# A Worked Tutorial: Mutating a Minibinder Against an IS200-like Transposase Domain

Target: Transposase IS200-like domain-containing protein, from Bacteria

Target sequence: MSRPLRLEFPESLHHVSSRGNARQDIFRDDTDRELFVALLGTCVKRFDWTVTAYVLMSNHVHLVIQLTSETLSRGMKWLNGKYAQAFNRRHRRGGHLFQGRPDMRLVTSCSIR

Starting binder, 79 residues: ENYVKLLKEFIKLAAKKTKTIIGFNPEILRKSNSKEELKKMLKKIEEEMEKLEKDPDATEELAELFVEFVIQMAKRVLQ

Predicted structure:
Amino acid sequence: MSRPLRLEFPESLHHVSSRGNARQDIFRDDTDRELFVALLGTCVKRFDWTVTAYVLMSNHVHLVIQLTSETLSRGMKWLNGKYAQAFNRRHRRGGHLFQGRPDMRLVTSCSIR
Amino acid sequence: ENYVKLLKEFIKLAAKKTKTIIGFNPEILRKSNSKEELKKMLKKIEEEMEKLEKDPDATEELAELFVEFVIQMAKRVLQ
């Protein structure tokens, strides 16, 4: 009656992009970038993500993420929210850092095996 | 091997020229067999790196090429 647990979970690959409000920089220095990567690492642990790649540009971000469950929206909300809070505190600013919700695109939905 | 080395050089150049930090999971790249199409994409990335030295505005196009390359490699591993 046992089945390999891993073969029964869907795997999906997503391309996510987040952009700064009004084309503003979301990373002002390398400390900001290192913080974002650290928070991304927390997402990996909490949501069982696999981060295939990330690109942290001054005013926007690209992520390529593999999921094992439907956690992308919730995880991205946490990630961008925590980062924005830290950014605003570190740089003594208020207001929204990101332009709305991240753009999340399904790249592939692998068949389960 | 050659792909990982090229991508590391891209990461250094992007960080130097445009304050862009790029990371990737090398395990996904090692599991994928390279096809001629992927080699063409890598050559294209190399060419855009040369443009980046002359034009900082080329950064977004290069980022999109890198993302597409990683996506195609990941698709082959997941199939």

Every structure and every outcome described here is a model's prediction, not a laboratory measurement.

## 1. Thr18, Ile21 and Leu78

Problem: The incumbent is the starting binder. Rate Thr18 to Asp, Ile21 to Leu and Leu78 to Phe, made together, as a modification to the binder's predicted binding.

Solution: Neutral, most likely, so the incumbent stays. Thr18, in helix 1, has no steady contact; Asp18 hydrogen-bonds to the target's Ser58 through both backbone and side chain. Leu21, in strand 1, keeps its backbone pairing with the target's Leu56 and adds contact with Tyr54. In helix 4, Leu78 rests on the target's Gln66, while Phe78 spreads over six residues, including Glu11 and Cys110. The ring's size probably explains that reach, but the extra contacts bring no predicted gain.

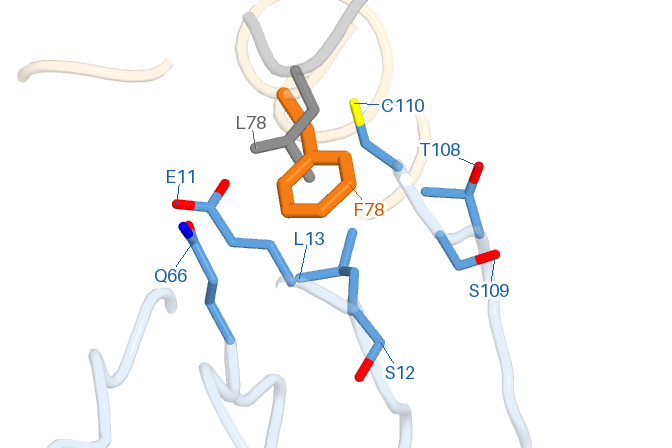
Leu78 to Phe, with the old side chain in gray, the new one in orange and target residues, including Glu11, Gln66 and Cys110, in blue. These views use one predicted model apiece and draw its polar contacts as dashes; only those that persist from model to model count as bonds in the text.

## 2. Lys12, Ala15 and Lys19

Problem: Do Lys12 to Ser, Ala15 to His and Lys19 to Gly together sacrifice predicted binding strength?

Solution: No, predicted strength improves, and by a large margin. All three mutations join the incumbent. Ala15, in helix 1, touches nothing steadily; His15 packs against the target's Asp30 and hydrogen-bonds to it. A likely reason is that histidine's polar ring can bond with an acidic partner, which alanine's methyl group cannot. Gly19, in the loop before strand 1, keeps the backbone hydrogen bond to the target's Arg33 that Lys19 made. Position 12 has no steady contact before or after. The three were not tested apart.

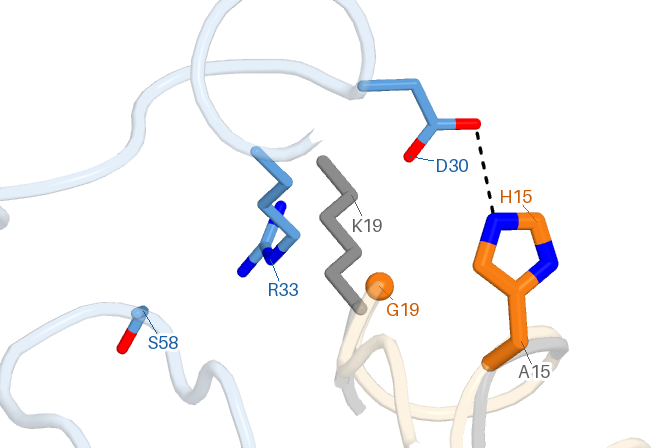
Lys19 to Gly and Ala15 to His, beside the target's Asp30, Arg33 and Ser58.

## 3. Gly23, Glu60 and Ala74

Problem: How do Gly23 to Ser, Glu60 to Arg and Ala74 to Leu together change predicted affinity for the target?

Solution: They probably lower it, by a lot, so the incumbent stands. Glu60, in helix 4, forms a salt bridge with the target's Arg19; Arg60 sets a like charge near it, a plausible source of repulsion. Its hydrogen bond to the target's His60 survives. Ser23, in strand 1, keeps the backbone pairing with the target's Tyr54 and also packs on it. Leu74, in helix 4, presses on the target's Leu13 and Thr52, which Ala74 only grazes. No single mutation can be blamed.

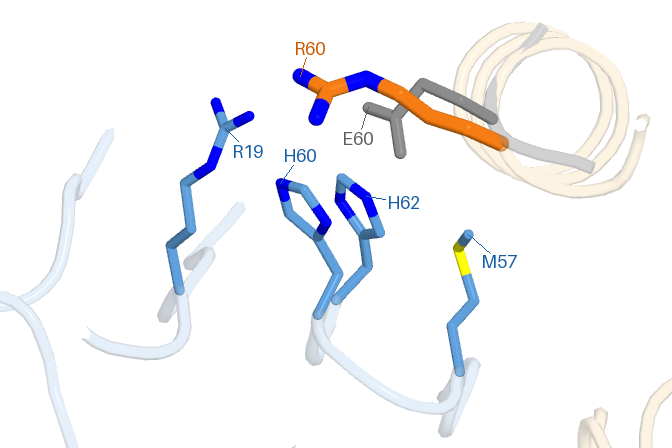
Glu60 to Arg, near the target's Arg19, Met57, His60 and His62.

## 4. Ile21, Ile22 and Ile28

Problem: Rate Ile21 to Met, Ile22 to Val and Ile28 to His, made together, as a modification to the binder's predicted binding.

Solution: Beneficial, most likely, and all three are carried forward. Ile21 packs on the target's Arg33; Met21 also reaches Asp30 and Leu56, and the backbone pairing with Leu56 holds. Val22, next along strand 1, still packs on the target's Val55. In helix 2, Ile28 only brushes the target's Thr52, whereas His28 packs on Thr50 and Thr52 and hydrogen-bonds to Thr52. Histidine's polarity may suit these threonines better than isoleucine does, though the gain belongs to the set.

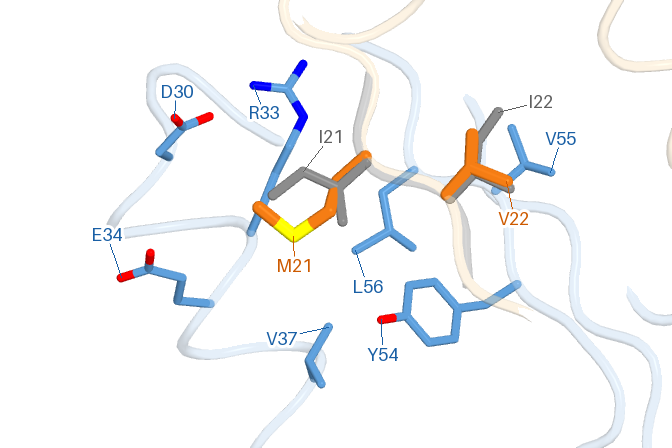
Ile21 to Met and Ile22 to Val, facing target residues including Asp30, Arg33, Val55 and Leu56.

## 5. Met21, Ala74 and Lys75

Problem: Do Met21 to Arg, Ala74 to Tyr and Lys75 to Gly together sacrifice predicted binding strength?

Solution: Yes, much predicted strength is sacrificed, and the incumbent is kept. Yet Arg21 gains salt bridges with the target's Asp30 and Glu34 and keeps the backbone pairing with Leu56. Tyr74 packs on the target's Leu13 and Gln66 and hydrogen-bonds to Gln66. On the other side of the ledger, Lys75, in helix 4, packs on the target's Val107 and Thr108, and Gly75 barely grazes Thr108. Having no side chain probably costs glycine that contact, but the contacts alone do not account for so large a drop.

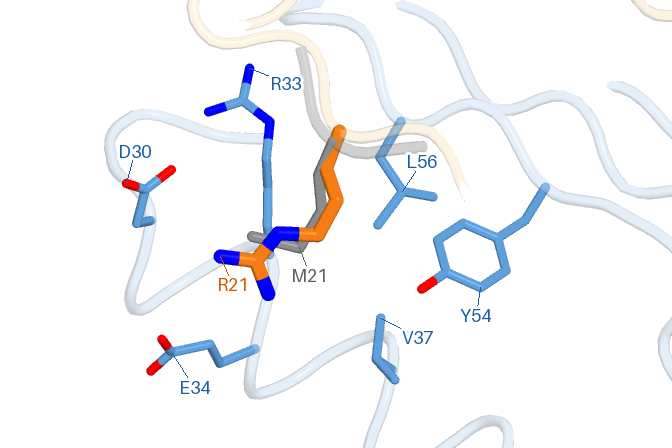
Met21 to Arg, near the target's Asp30, Arg33, Glu34 and Leu56.

## 6. Val22, Phe24 and His28

Problem: How do Val22 to Leu, Phe24 to Ser and His28 to Tyr together change predicted affinity for the target?

Solution: They probably lower it sharply, and none is adopted. In the incumbent, Val22 packs on the target's Val55, Phe24 (also in strand 1) on Ala53, and His28 on Thr50 and Thr52. With the mutations, the model cannot settle on a reliable placement, so no new contacts can be read. Small, polar serine is a poor stand-in for phenylalanine against alanine, which may contribute, but the three changes cannot be separated.

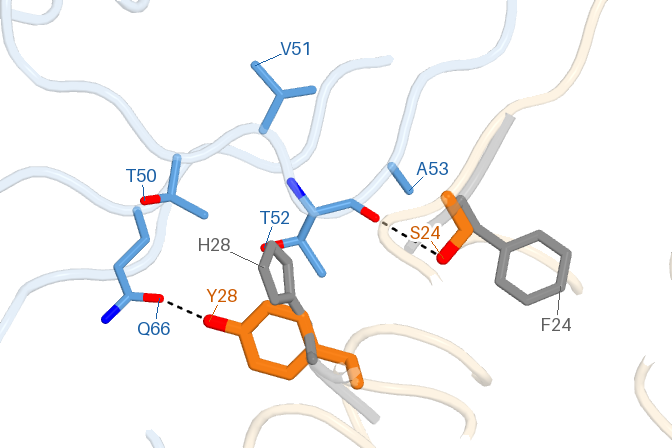
His28 to Tyr and Phe24 to Ser, near the target's Thr50, Thr52 and Ala53.

## 7. Val22, Gly23 and Ala74

Problem: Rate Val22 to Thr, Gly23 to Asn and Ala74 to Gly, made together, as a modification to the binder's predicted binding.

Solution: Harmful, most likely, and severely so; the incumbent remains. Val22 packs on the target's Val55, but Thr22 only skims Tyr54 and Val55. Threonine's polar hydroxyl is probably less at home there than valine's methyl. Asn23 keeps the backbone pairing with the target's Tyr54 and packs on it as well. Gly74 still grazes Leu13 but no longer Thr52, a small change. The share owed to each mutation is unknown.

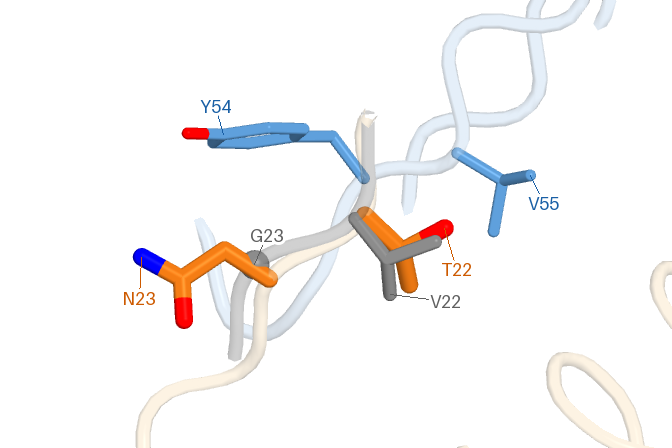
Gly23 to Asn and Val22 to Thr, against the target's Tyr54 and Val55.

## 8. Asn25, Glu60 and Ile71

Problem: Do Asn25 to Leu, Glu60 to Arg and Ile71 to Val together sacrifice predicted binding strength?

Solution: Yes, a great deal of it, so the incumbent is unchanged. Ile71, in helix 4, packs on the target's His15, Val64 and Val107; Val71 keeps only Val107, perhaps because it is smaller. Leu25, in the loop after strand 1, retains the backbone pairing with the target's Thr52 and packs on Val51. Arg60 loses the light touch Glu60 has on the target's Met57 and His60. The loss belongs to the trio.

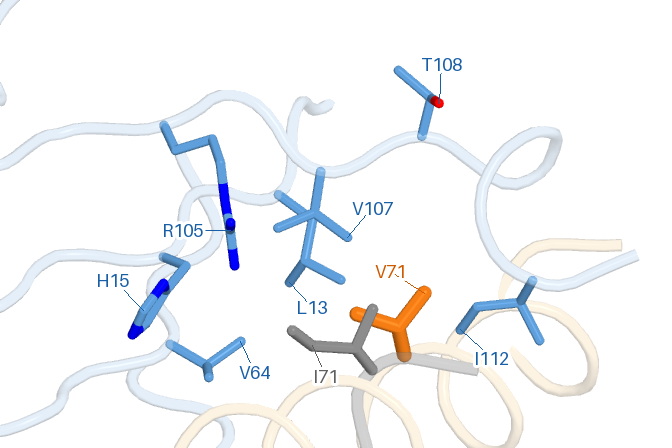
Ile71 to Val, near target residues including His15, Val64 and Val107.

## 9. His15, Gly19 and Gly23

Problem: How do His15 to Lys, Gly19 to Arg and Gly23 to Tyr together change predicted affinity for the target?

Solution: They probably lower it considerably, and the incumbent holds. Before the change, His15 bonds to the target's Asp30, Gly19 makes its backbone hydrogen bond to Arg33, and Gly23 pairs backbone to backbone with Tyr54. Afterwards the predicted placement is too uncertain to interpret. Large side chains arriving at two glycines may be hard to accommodate, but nothing here shows which mutation matters.

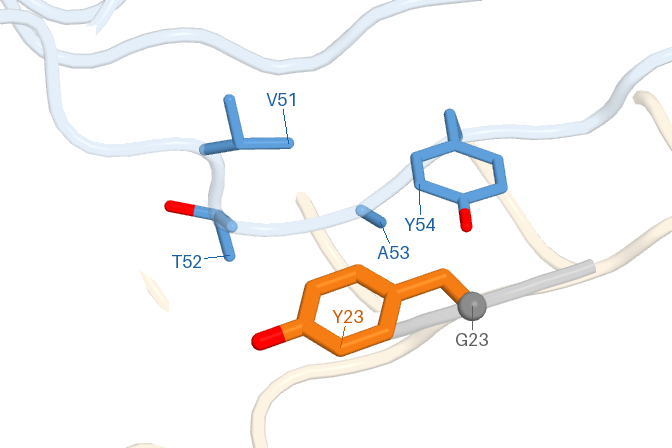
Gly23 to Tyr, near the target's Val51, Thr52, Ala53 and Tyr54.

## 10. Ala63, Phe66 and Ala74

Problem: Rate Ala63 to Gly, Phe66 to Leu and Ala74 to Met, made together, as a modification to the binder's predicted binding.

Solution: Harmful, most likely, by a wide margin, and the incumbent stays. All three sit in helix 4. Ala63 packs on the target's Met57, which Gly63 merely grazes. Phe66 covers the target's Ala53 and Val55, while Leu66 keeps only Val55, plausibly because it lacks the broad ring. Met74 gains packing on Leu13 and Gln66, and that does not rescue the candidate.

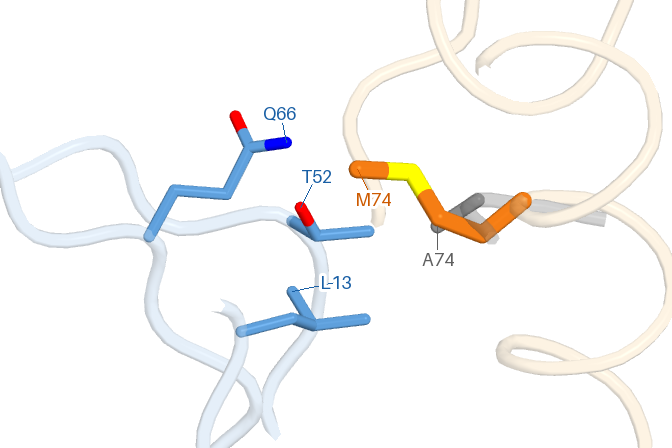
Ala74 to Met, beside the target's Leu13, Thr52 and Gln66.

## 11. Val22, His28 and Val70

Problem: Do Val22 to Met, His28 to Leu and Val70 to Ile together sacrifice predicted binding strength?

Solution: Yes, strength is plainly sacrificed in the prediction, though less drastically than in candidate 10. The incumbent remains. Met22 still packs on the target's Val55. Leu28 loses the hydrogen bond to Thr52 and hardly meets it, as expected of a side chain that cannot hydrogen-bond. Ile70, in helix 4, packs on the target's Thr52 and Ala53 more firmly than Val70, while Phe24 and Phe66 both lose Ala53.

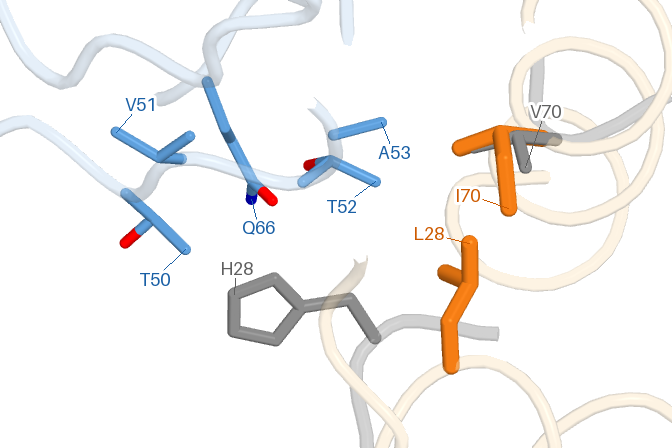
His28 to Leu and Val70 to Ile, near the target's Thr50, Thr52 and Ala53.

## 12. Thr59, Val70 and Ala74

Problem: How do Thr59 to Ala, Val70 to Ala and Ala74 to Gly together change predicted affinity for the target?

Solution: They probably raise it, and all three enter the incumbent. Each trims a side chain in helix 4. Ala59 has a weaker hold on the target's Met57, Ala70 packs on Val64 instead of grazing Thr52 and Ala53, and Gly74 touches lightly, as Ala74 did. Elsewhere, Asn25's side chain gains a hydrogen bond to the backbone of the target's Val51, while Phe66 loses its packing on Ala53 and Val55. Less bulk may relieve crowding, but the contacts do not settle it.

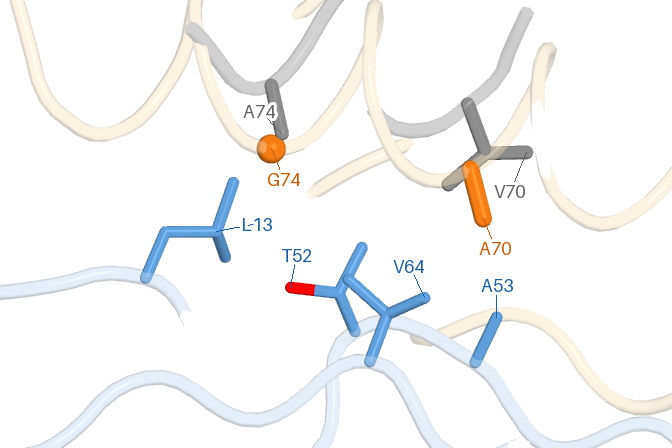
Val70 to Ala and Ala74 to Gly, near the target's Leu13, Thr52, Ala53 and Val64.

## 13. Tyr3, Met49 and Leu78

Problem: Rate Tyr3 to Met, Met49 to Ala and Leu78 to Met, made together, as a modification to the binder's predicted binding.

Solution: Neutral, most likely, so the incumbent is retained. Tyr3 in helix 1 and Met49 in helix 3 have no steady contact with the target, and neither do their replacements. Leu78 now packs on six target residues, from Glu11 to Cys110; Met78 keeps them all and adds Leu13. Both side chains are sizeable and nonpolar, which probably makes them interchangeable here.

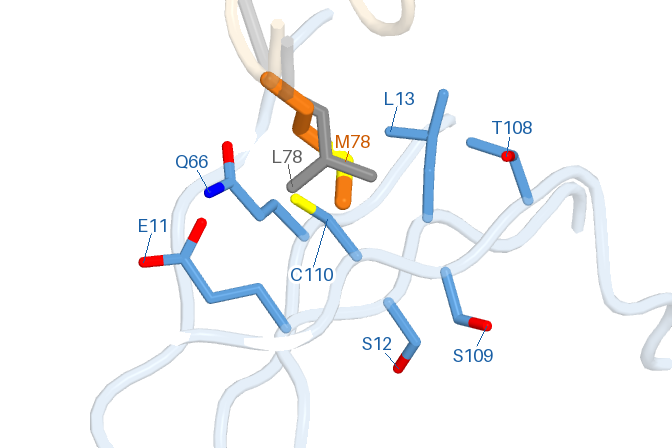
Leu78 to Met, among target residues including Glu11, Leu13, Gln66 and Cys110.

## 14. Glu60, Phe66 and Leu78

Problem: Do Glu60 to Asp, Phe66 to Tyr and Leu78 to Ala together sacrifice predicted binding strength?

Solution: Yes, heavily, and the incumbent is kept. Ala78 loses all six of Leu78's target contacts, probably because its side chain is too short to reach them. Asp60, one carbon shorter than Glu60, loses the hydrogen bond to the target's His60 and only skims Met57. Tyr66 actually gains packing on the target's Val55. The loss at 78 is the most extensive, but the mutations were not separated.

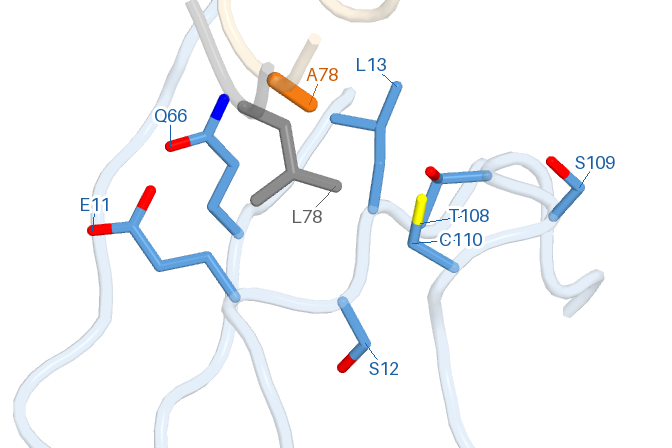
Leu78 to Ala, near target residues including Glu11, Gln66, Thr108 and Cys110.

## 15. Thr20, Met21 and Gly23

Problem: How do Thr20 to Asp, Met21 to Tyr and Gly23 to Gln together change predicted affinity for the target?

Solution: They probably lower it greatly; the incumbent stands. Thr20, in the loop before strand 1, packs on the target's Met57, but Asp20 has no steady contact. Tyr21 loses everything Met21 had, including the backbone pairing with Leu56. Gln23 gives up the pairing with Tyr54 and only brushes Thr52. The binder is modelled in a shifted pose, perhaps because charge and bulk fit this edge poorly.

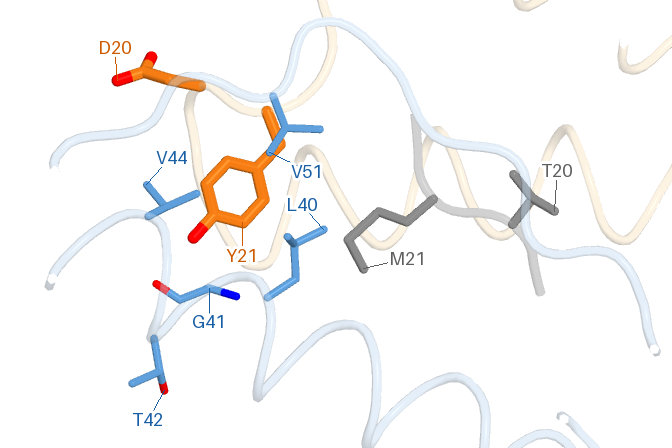
Met21 to Tyr and Thr20 to Asp, with the old binder laid onto the new pose, near target residues including Leu40, Thr42 and Val51.

## 16. Asn33, Glu61 and Leu78

Problem: Rate Asn33 to Gln, Glu61 to Lys and Leu78 to Met, made together, as a modification to the binder's predicted binding.

Solution: Neutral, most likely, and the incumbent does not change. Asn33, in a loop, and Glu61, in helix 4, lack steady target contacts before and after, which may be why even a reversed charge at 61 passes quietly. Met78 again covers Leu78's target residues and adds Leu13. Thr20 loses its packing on Met57, with no visible penalty.

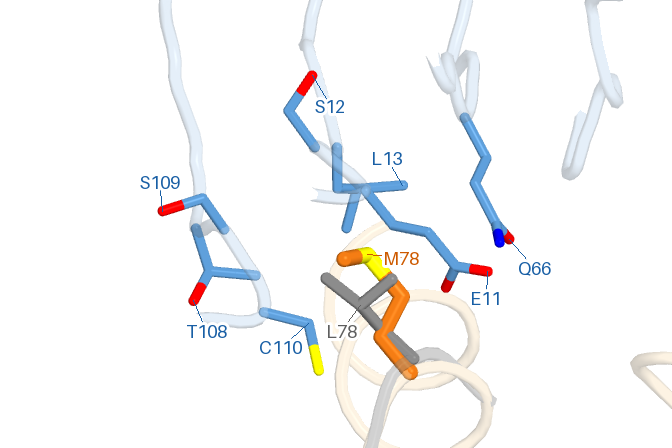
Leu78 to Met, near target residues including Ser12, Leu13, Gln66, Thr108 and Ser109.

## 17. Lys39, Glu46 and Arg76

Problem: Do Lys39 to Glu, Glu46 to Gln and Arg76 to Lys together sacrifice predicted binding strength?

Solution: No, predicted strength is preserved, and the incumbent stays as it was. Lys39 and Glu46 lie in helix 3 and Arg76 in helix 4. None has a steady target contact, and neither do the replacements. Distance from the target is the likely reason that these changes matter so little.

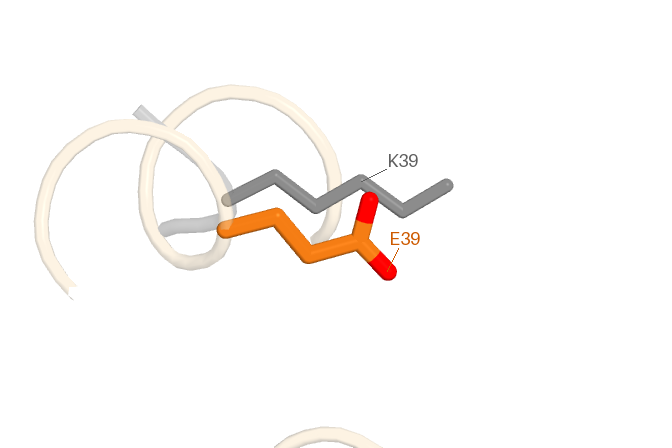
Lys39 to Glu, with no target residue close enough to be drawn.

## The final design

The overall best is the incumbent from candidate 12, predicted to be far better than the starting binder. It carries Lys12 to Ser, Ala15 to His, Lys19 to Gly, Ile21 to Met, Ile22 to Val, Ile28 to His, Thr59 to Ala, Val70 to Ala and Ala74 to Gly.

Final binder sequence: ENYVKLLKEFISLAHKKTGTMVGFNPEHLRKSNSKEELKKMLKKIEEEMEKLEKDPDAAEELAELFVEFAIQMGKRVLQ

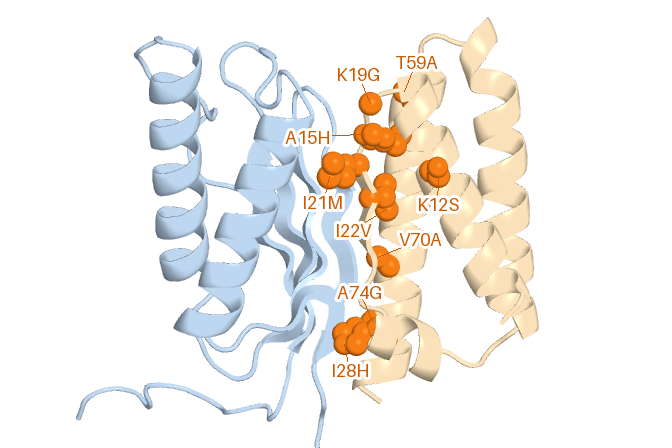
The whole final complex, with the target in pale blue, the binder in pale orange and the side chains that differ from the start as orange spheres.

## What this target wants from a binder

The predictions favor a strand, residues 21 to 25, that pairs by backbone with the target's Thr52, Tyr54 and Leu56. Position 21 suits a flexible nonpolar chain such as Met; sets with Arg or Tyr there fare far worse. Position 22 favors Val, position 23 Gly and position 24 Phe, though every alternative came with other changes.

Beside the strand, His15 meets the target's Asp30 and His28 meets Thr52, so histidine looks useful at both; sets with Lys at 15, or with Tyr or Leu at 28, do worse. Gly19 needs only its backbone to hold Arg33.

On helix 4, position 78 wants a large nonpolar side chain: Leu, Met and Phe all appear acceptable, while Ala loses the contacts. Ile71 and Ala63 are probably best left alone, and so is Glu60, since sets with Arg or Asp there do poorly. Small residues seem to suit 70 and 74, but Gly74 appears in both a favored and a disfavored set.

Avoid judging a mutation by added contacts alone, since several sets gained some and still fell. Positions without steady target contact, such as 3, 33, 39, 46, 49, 61 and 76, appear tolerant of the changes tried.